Student: The target is a bacterial recombinase: MTLPLRFRPEVVGDLQAGADWYDARRAGLGGEFLEECQAALDGIAKLPQQGTVQPDGLRSVRVRRFPYVIHFRIESSAIVVFAILFGGRDPSAWRDRV

The starting nanobody is: QVQLQESGGGLVQPGGSLRLSCAASGSISGVSSLGWYRQAPGKQREPVAISIGSKTLLYAEPVKGRFTISRDNAQNKVYLQMNSLKPEDTAVYYCWLRMKGASGGSWGQGTQVTVSS

Predicted structure:
């Protein structure tokens, strides 16, 4: 019943940049950030329709504890995650990944 | 600090398989993420297969369904099984990991994979 997650290649960089940023604030915080990202991705995989929906059908969910947003779309065979970015970023930060 | 050493690279024909191994000098039970990157000549290093936390796996689109990342915490090893290899997979493959609590990550020295007739 669960569609597989697929990831645009830039998402690994998003996660690593976030983890590095939080580790610079406090050692170990980057690992906590990654764990919350994992939990949010698990939630998307289980219930993809719960995310906030934009008019163009793109979806987002917020990562707990951290002001990051996971941006994704639902395709017939997969859920495509195209960005995991700080929530205040302009949509242009990921528009060419869609 | 954790040292990483890759092995298992080599020359293989298109359609063939290779299994890369990455030996870590210390426990990998405490990693927050680990995986494999590759760098082809003239290109930037790019992610191939990354494990985040305990169970989230991210694969680059060109390798999805063909490559599988795995690990053996008891032996402190990370693996990349590469099937149905194509000439486009030719690159130096690097093992990488980030320990919980560490700033940044650790890289291996790389192993060459060449897919050619």
């Amino acid at each position: 019943m669960t569609l597989p997650l697929r990831f645009r290649p830039e998402v690994v960089g998003d996660l690593q940049a976030g983890a590095d940023w939080y580790d610079a604030r406090r050692a170990g915080l980057g690992g906590e950030f990654l764990e919350e990202c994992q939990a949010a991705l698990d939630g998307i995989a289980k219930l993809p329709q719960q995310g906030t929906v934009q008019p163009d059908g793109l979806r987002s969910v917020r990562v707990r504890r951290f002001p990051y947003v996971i941006h994704f779309r639902i395709e017939s065979s997969a859920i495509v995650v195209f960005a995991i970015l700080f929530g205040g970023r302009d949509p242009s930060a990921w528009r060419d990944r869609v | 600090q954790v040292q990483l050493q890759e092995s298992g690279g080599g020359l293989v024909q298109p359609g063939g398989s290779l299994r890369l191994s990455c030996a870590a000098s210390g426990s990998i039970s405490g990693v927050s993420s680990l995986g494999w990157y590759r760098q082809a000549p003239g290109k930037q290093r790019e992610p191939v297969a990354i494990s985040i936390g305990s169970k989230t796996l991210l694969y680059a689109e060109p390798v999805k369904g063909r490559f599988t990342i795995s690990r053996d915490n008891a032996q402190n090893k990370v693996y990349l099984q590469m099937n149905s290899l194509k000439p486009e997979d030719t690159a130096v493959y690097y093992c990488w990991l980030r320990m919980k609590g560490a700033s940044g990550g650790s890289w291996g020295q790389g192993t060459q994979v060449t897919v050619s007739s």

Tutor: Every structure and binding verdict here is a computed prediction, not a measurement.

Student: In the first trial, does binding go down after the binder edits Thr56→Leu and Ser103→Asp?

Tutor: No, predicted binding stays about level. In CDR2, Leu56 loses threonine's backbone hydrogen bond to target Gln38 but packs against target Leu15, Cys37 and Gln38. In CDR3, Asp103 finds no steady partner. The binder shifts, trading contacts elsewhere. The starting design remains the parent sequence, the best so far, on which each trial builds.

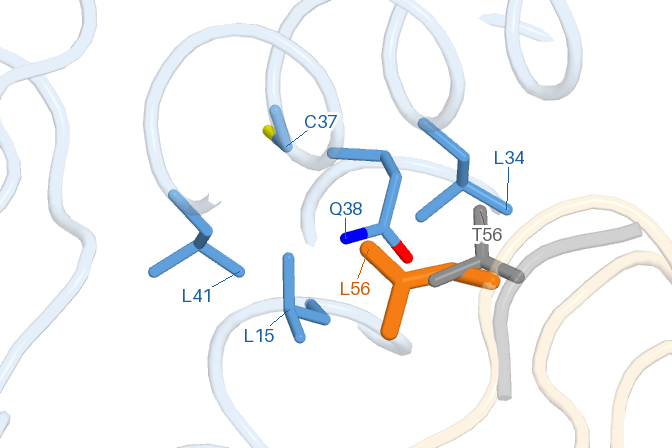
Thr56→Leu near target Leu15, Cys37 and Gln38, with the old binder overlaid on the new pose (old side chain gray, new orange, target residues blue). In every panel, a dashed line is a polar contact in that particular model; the text goes by what most predictions agree on, which may be fewer bonds.

Student: Tag Leu34→Met with Arg98→Lys: better, worse or tie?

Tutor: Worse, by prediction, with no reliable placement on the target. Arg98 in CDR3 forms salt bridges with target Asp20 and Asp23, which lysine's single amino group may struggle to span. The binder's Leu34 in CDR1 has no steady contact, but its edit could also contribute.

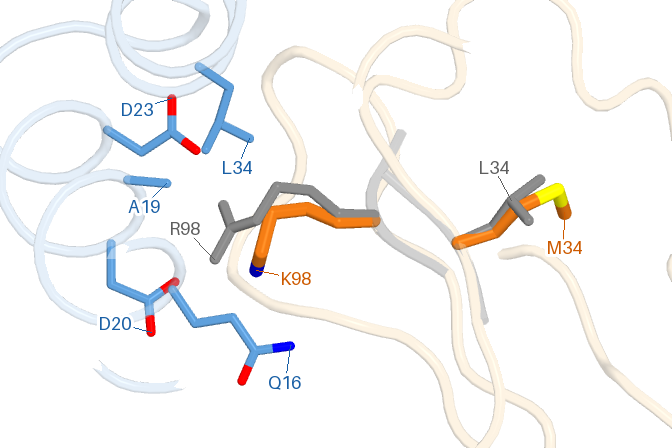
Arg98→Lys and Leu34→Met overlaid on the earlier pose, with target Ala19, Asp20 and Asp23.

Student: Are Lys55→Ser, Arg98→Lys and Ala102→Val together a gain or a loss?

Tutor: A predicted loss, and the pose is uncertain. Ala102 only grazes target Asp23, whereas Lys55 pairs with target Asp42 and Arg98 with two aspartates. Arg98→Lys is again a suspect, though not isolated.

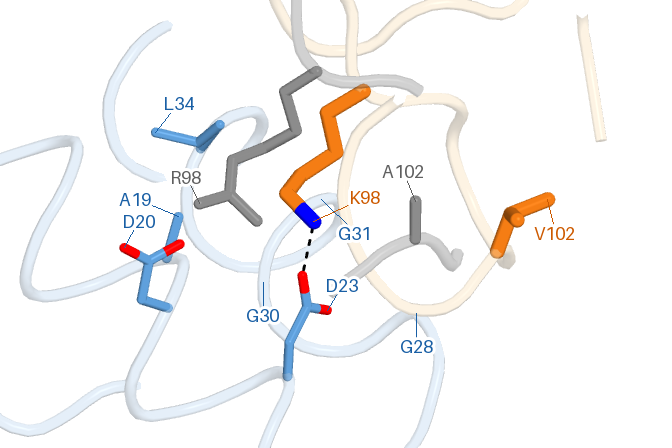
Arg98→Lys and Ala102→Val with target Asp20, Asp23 and Gly28.

Student: Give me a call on Lys55→Ser, Thr56→Ser and Gly101→Pro: keep, cut or indifferent?

Tutor: Cut; modelled binding worsens, and no convincing complex emerges. Serine lacks the methyl group of Thr56, which lies against target Gln38. Proline may constrain CDR3 where Gly101 skims target Ala27 and Gly28.

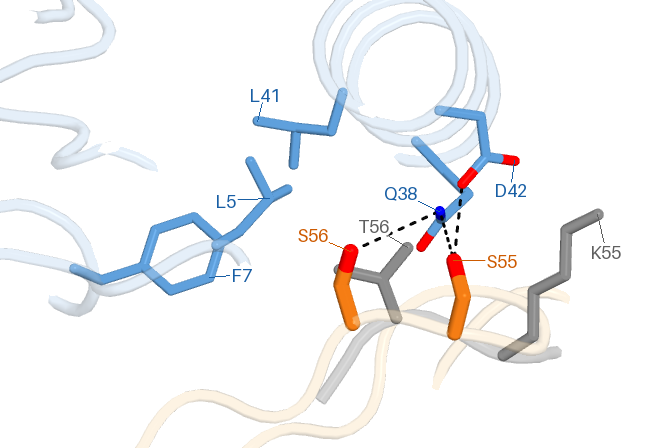
Thr56→Ser and Lys55→Ser with target Gln38, Leu41 and Asp42.

Student: Any binding benefit from Leu57→Asp with Ser103→His?

Tutor: No predicted benefit, no harm. Asp57 gives up a faint touch on target Phe7, while position 103 goes from brushing target Asp23 to resting on target Ala27. The parent sequence stays.

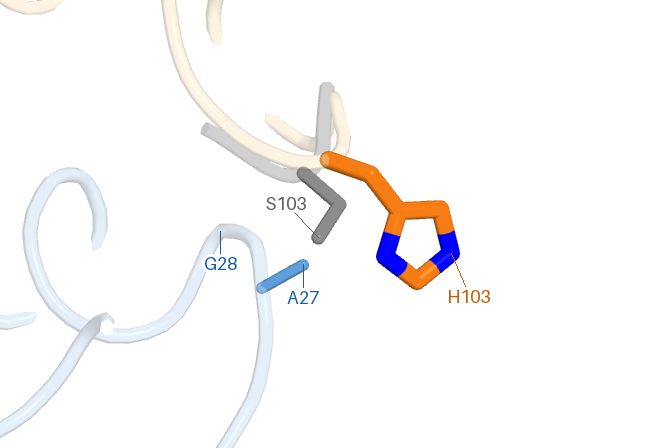
Ser103→His near target Ala27 and Gly28, with the old binder overlaid on the new pose.

Student: Does binding go down after Ser33→Leu, Ser54→Gly and Ser103→Ile?

Tutor: No, it is predicted to rise greatly, and this becomes the parent sequence. Ser33 and Ser103 hardly reach the target; now Leu33 in CDR1 meets target Leu15, and Ile103 lies along target Asp20, Asp23 and Ala24. Larger nonpolar side chains plausibly cover this helical surface better, though no single edit can take the credit. Position 54 loses its backbone hydrogen bond to target Gln38, and target Asp42 swaps its salt bridge with Lys55 for a hydrogen bond with Thr56.

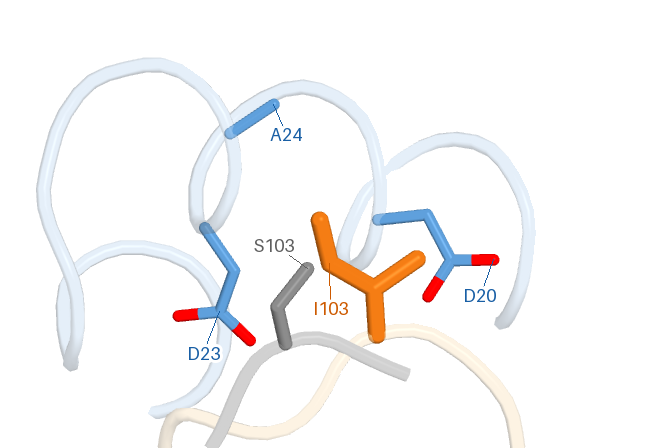
Ser103→Ile with target Asp20, Asp23 and Ala24.

Student: Better, worse or tie for Leu33→Glu with Gly53→Tyr?

Tutor: Far worse, as modelled. Glu33 leaves target Leu15 for target Leu34 and a hydrogen bond to target Gln16. Tyr53 adds contacts with target Gly31, Leu34 and Glu35, but the binder shifts, and framework Pro47 loses target Phe7 and Pro9. The new contacts apparently cannot repay the lost nonpolar packing.

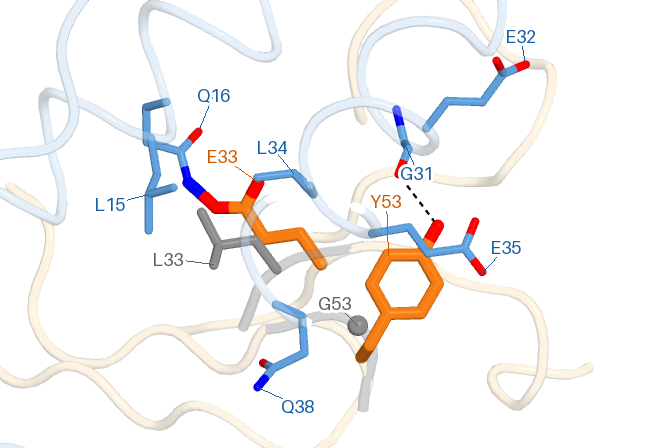
Leu33→Glu and Gly53→Tyr with target Leu15, Gln16, Gly31, Leu34 and Glu35.

Student: Is Leu33→Ser with Thr56→Ser a gain or a loss?

Tutor: A large computed loss, with no dependable pose. Both edits remove carbon from packed positions: Leu33 against target Leu15, and Thr56 against target Gln38 and Leu41. Serine is probably too small for at least one.

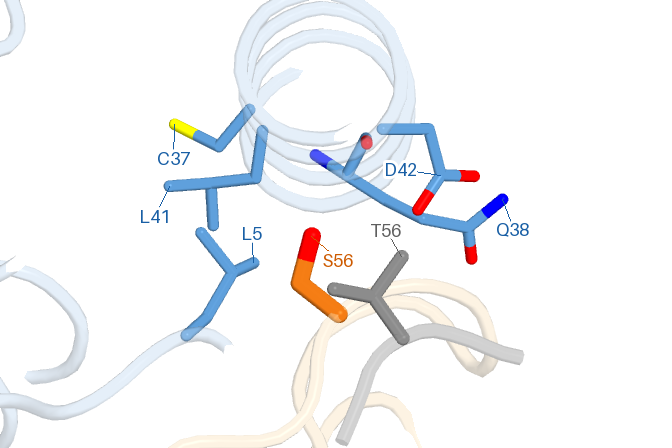
Thr56→Ser overlaid on the earlier pose, near target Gln38, Leu41 and Asp42.

Student: Keep, cut or indifferent on Leu33→Val, Tyr59→Gln and Gly104→Tyr?

Tutor: Cut; expected binding worsens sharply, and the binder's placement is unresolved. Valine may fall short of target Leu15. Tyr59 and Gly104 make backbone hydrogen bonds to target Phe7 and Asp20, respectively, and new side chains could disturb that geometry.

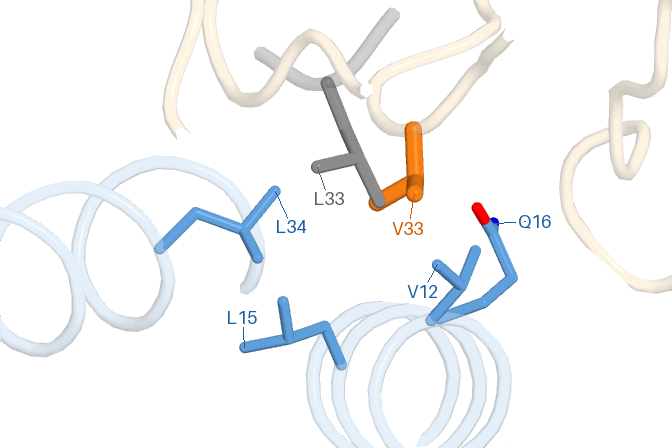
Leu33→Val with target Val12, Leu15 and Leu34.

Student: Any benefit from Thr56→His with Tyr59→Val?

Tutor: None; the pair is a predicted liability. His56 keeps the hydrogen bond to target Asp42 and reaches target Leu5 and Phe7. However, Val59 loses the backbone pairing with target Phe7, and Pro47 comes off target Phe7 and Val12, which may outweigh those additions.

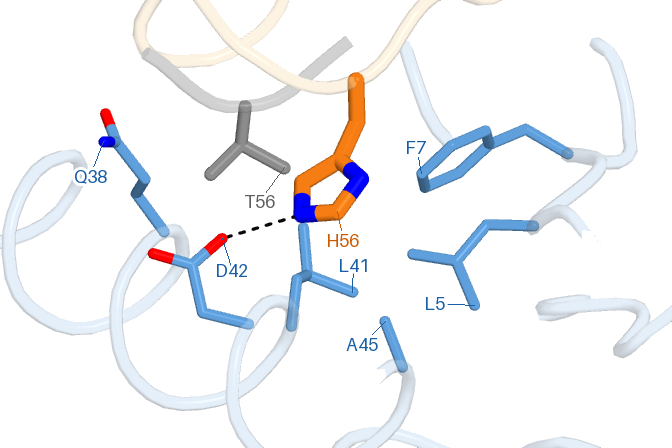
Thr56→His with target Leu5, Phe7, Leu41 and Asp42.

Student: After Ile50→Phe, Gly53→Glu and Gly104→Thr, does binding go down?

Tutor: Yes, steeply in the prediction, which settles on no trustworthy pose. Phenylalanine may be too bulky where Ile50 meets target Val12. Replacing the glycines also adds bulk and limits backbone flexibility, including where Gly104 bonds to target Asp20.

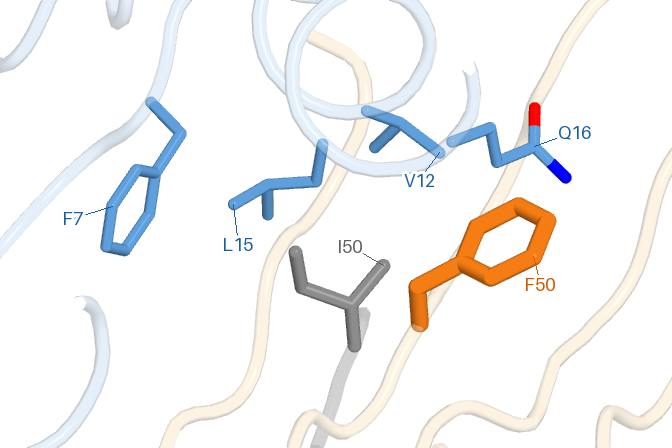
Ile50→Phe with target Phe7, Val12 and Leu15.

Student: Tag Leu33→Ser with Lys55→Thr: better, worse or tie?

Tutor: Far worse, by prediction. Ser33 loses target Leu15, and Thr55 only brushes target Gln38, where lysine packs. Thr56's hydrogen bond to target Asp42 also goes. Each variant replacing Leu33 fares much worse, suggesting its packing matters, although other edits always accompany it.

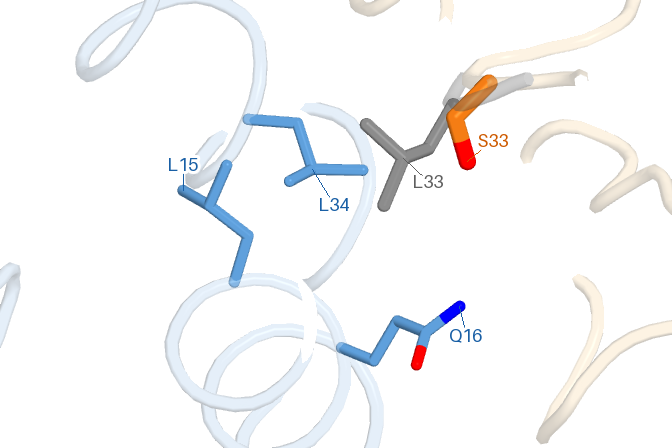
Leu33→Ser with target Leu15, Gln16 and Leu34.

Student: Is Ile52→Val with Lys55→Ser a gain or a loss?

Tutor: A predicted gain, and both edits join the parent sequence. Val52 gives up target Leu15 and Leu34, keeps target Gln38 and picks up target Leu41, which the binder's Leu58 now reaches too. Ser55 hydrogen-bonds to target Gln38 instead of just leaning on it. Smaller side chains may let CDR2 settle against this helix.

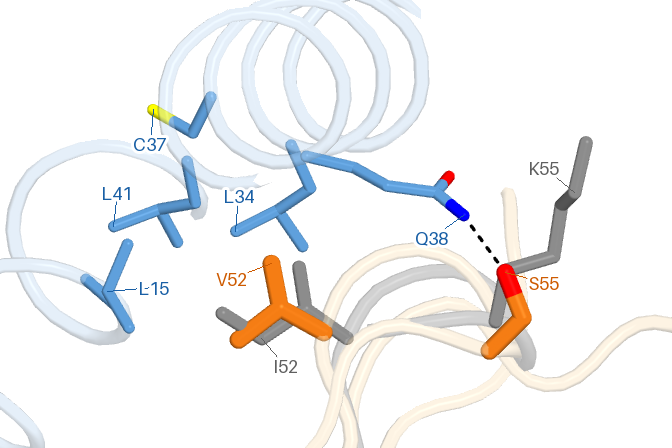
Ile52→Val and Lys55→Ser with target Leu15, Leu34, Gln38 and Leu41.

Student: Your call on Gly53→Arg with Arg98→Leu?

Tutor: Cut; modelled binding is much weaker, with no credible pose. Leucine cannot reproduce Arg98's salt bridges to target Asp20 and Asp23. Arginine at 53 might also crowd target Leu34 and Gln38, which glycine just grazes.

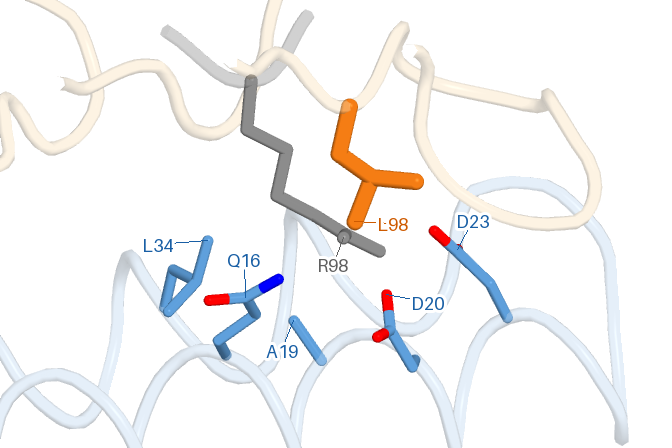
Arg98→Leu with target Ala19, Asp20 and Asp23.

Student: Any benefit from Gly53→Pro, Tyr59→Trp and Lys100→Trp?

Tutor: None; they are a major predicted liability, leaving the pose in doubt. Tryptophan cannot form Lys100's salt bridge to target Glu35. The other edits could distort CDR2, where Tyr59 pairs with the backbone of target Leu5 and Phe7.

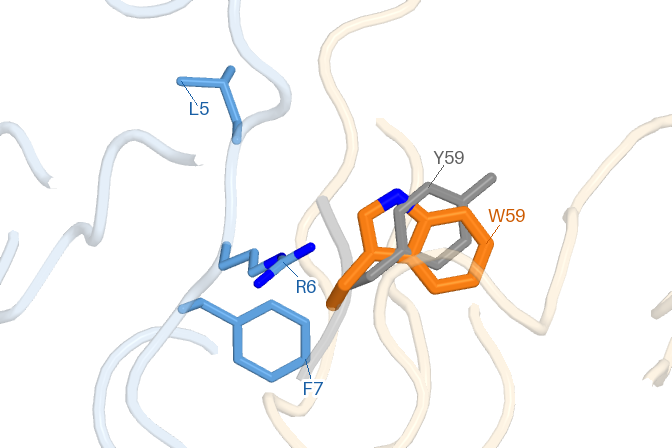
Tyr59→Trp overlaid on the earlier pose, beside target Leu5, Arg6 and Phe7.

Student: Does binding drop after Gly54→Pro and Ile103→Leu?

Tutor: No, computed binding stays roughly level, so the parent sequence stands. Pro54 has no steady contact, and Leu103 keeps only target Asp20 among isoleucine's partners. Hydrogen bonds from Ser55 to target Gln38 and Gly104 to target Asp20 disappear too, so the contacts don't explain the tie.

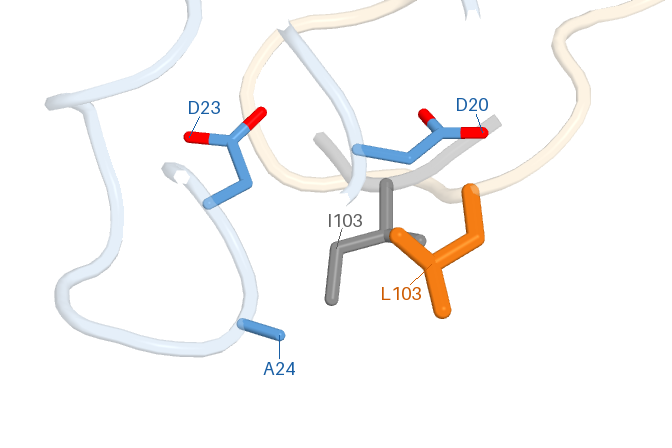
Ile103→Leu with target Asp20, Asp23 and Ala24.

Student: Better, worse or tie for Met99→Arg with Gly105→Leu?

Tutor: Better, as predicted by the model, and both enter the parent sequence. Leu105 rests against target Gln16, where glycine offers no steady contact. The binder's Tyr37 and Trp96 switch from that glutamine to target Val12, plausibly improving nonpolar packing. Position 99 has no steady partner before or after, though an indirect contribution is possible.

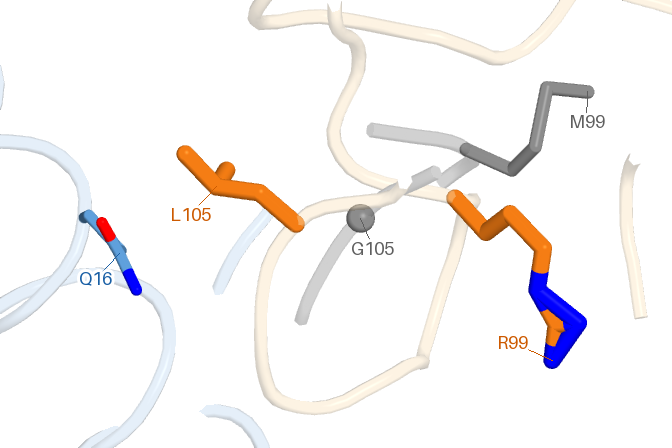
Gly105→Leu and Met99→Arg with target Gln16.

Student: Gain or loss from Leu58→Val with Ile103→Arg?

Tutor: A predicted loss. Val58 holds target Leu5 and Phe7 and adds target Arg6, but no longer reaches target Leu41. Arg103 loses isoleucine's packing and forms no steady salt bridge with target Asp20 or Asp23: nearby opposite charges need not pair.

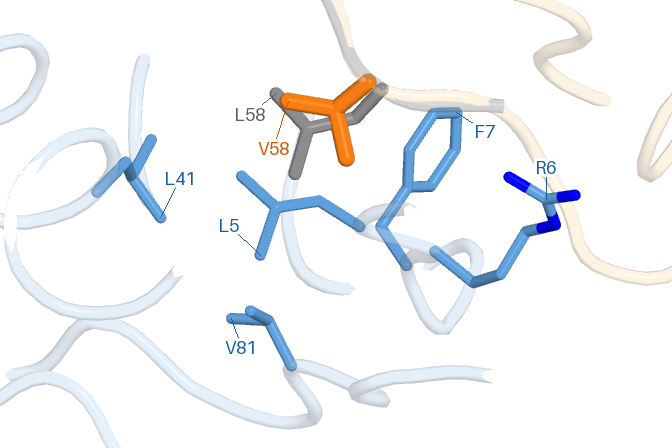
Leu58→Val with target Leu5, Arg6, Phe7 and Leu41.

Student: Keep, cut or indifferent on Gly53→Gln with Ile103→Arg?

Tutor: Cut; expected binding falls a long way, and no clear pose emerges. Ile103's fit along target Asp20, Asp23 and Ala24 is again given up. The steeper fall hints that glutamine at 53, near target Leu34 and Gln38, adds its own cost.

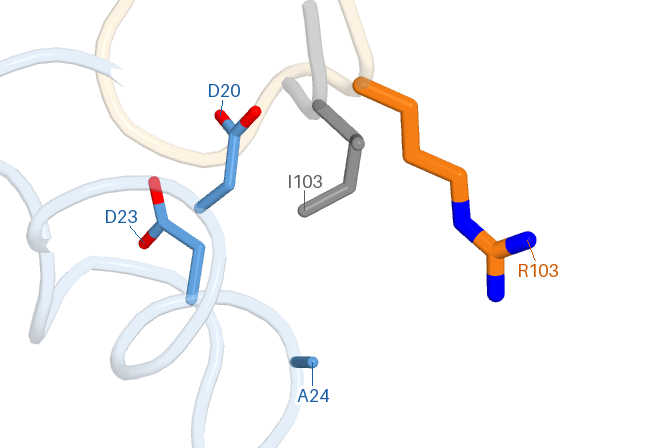
Ile103→Arg overlaid on the earlier pose, near target Asp20, Asp23 and Ala24.

Student: Which design is best overall?

Tutor: The one carrying Ser33→Leu, Ile52→Val, Ser54→Gly, Lys55→Ser, Met99→Arg, Ser103→Ile and Gly105→Leu. It has a confidently modelled interface and is predicted to bind far better than the start.

Its sequence is: QVQLQESGGGLVQPGGSLRLSCAASGSISGVSLLGWYRQAPGKQREPVAISVGGSTLLYAEPVKGRFTISRDNAQNKVYLQMNSLKPEDTAVYYCWLRRKGAIGLSWGQGTQVTVSS

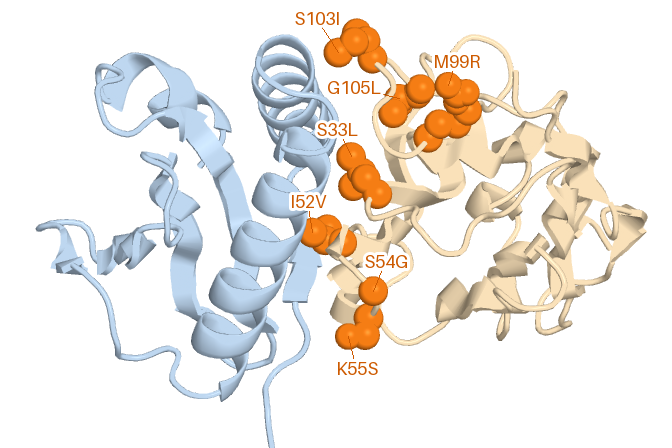
The whole final complex, with the target pale blue, the binder pale orange and side chains that differ from the start as orange spheres.

Student: What does this target want from a binder?

Tutor: The predictions favor medium-sized nonpolar side chains: Leu33 on target Leu15 and Leu34, Pro47 and Ile50 on target Phe7 and Val12, and Val52 and Leu58 on target Leu41. Even polar target residues accept such packing, with Ile103 along target Asp20 and Asp23, and Leu105 on target Gln16.

Around these, they favor Arg98 bridging those aspartates, small hydroxyl side chains at 55 and 56 for target Gln38 and Asp42, and backbone hydrogen bonds from Tyr59 to the target's strand and Gly104 to target Asp20.

They argue against shrinking or charging Leu33, putting arginine at 103, or replacing Gly53, Tyr59, Arg98 or Gly104. Because the edits come in groups, each single-position preference remains an inference.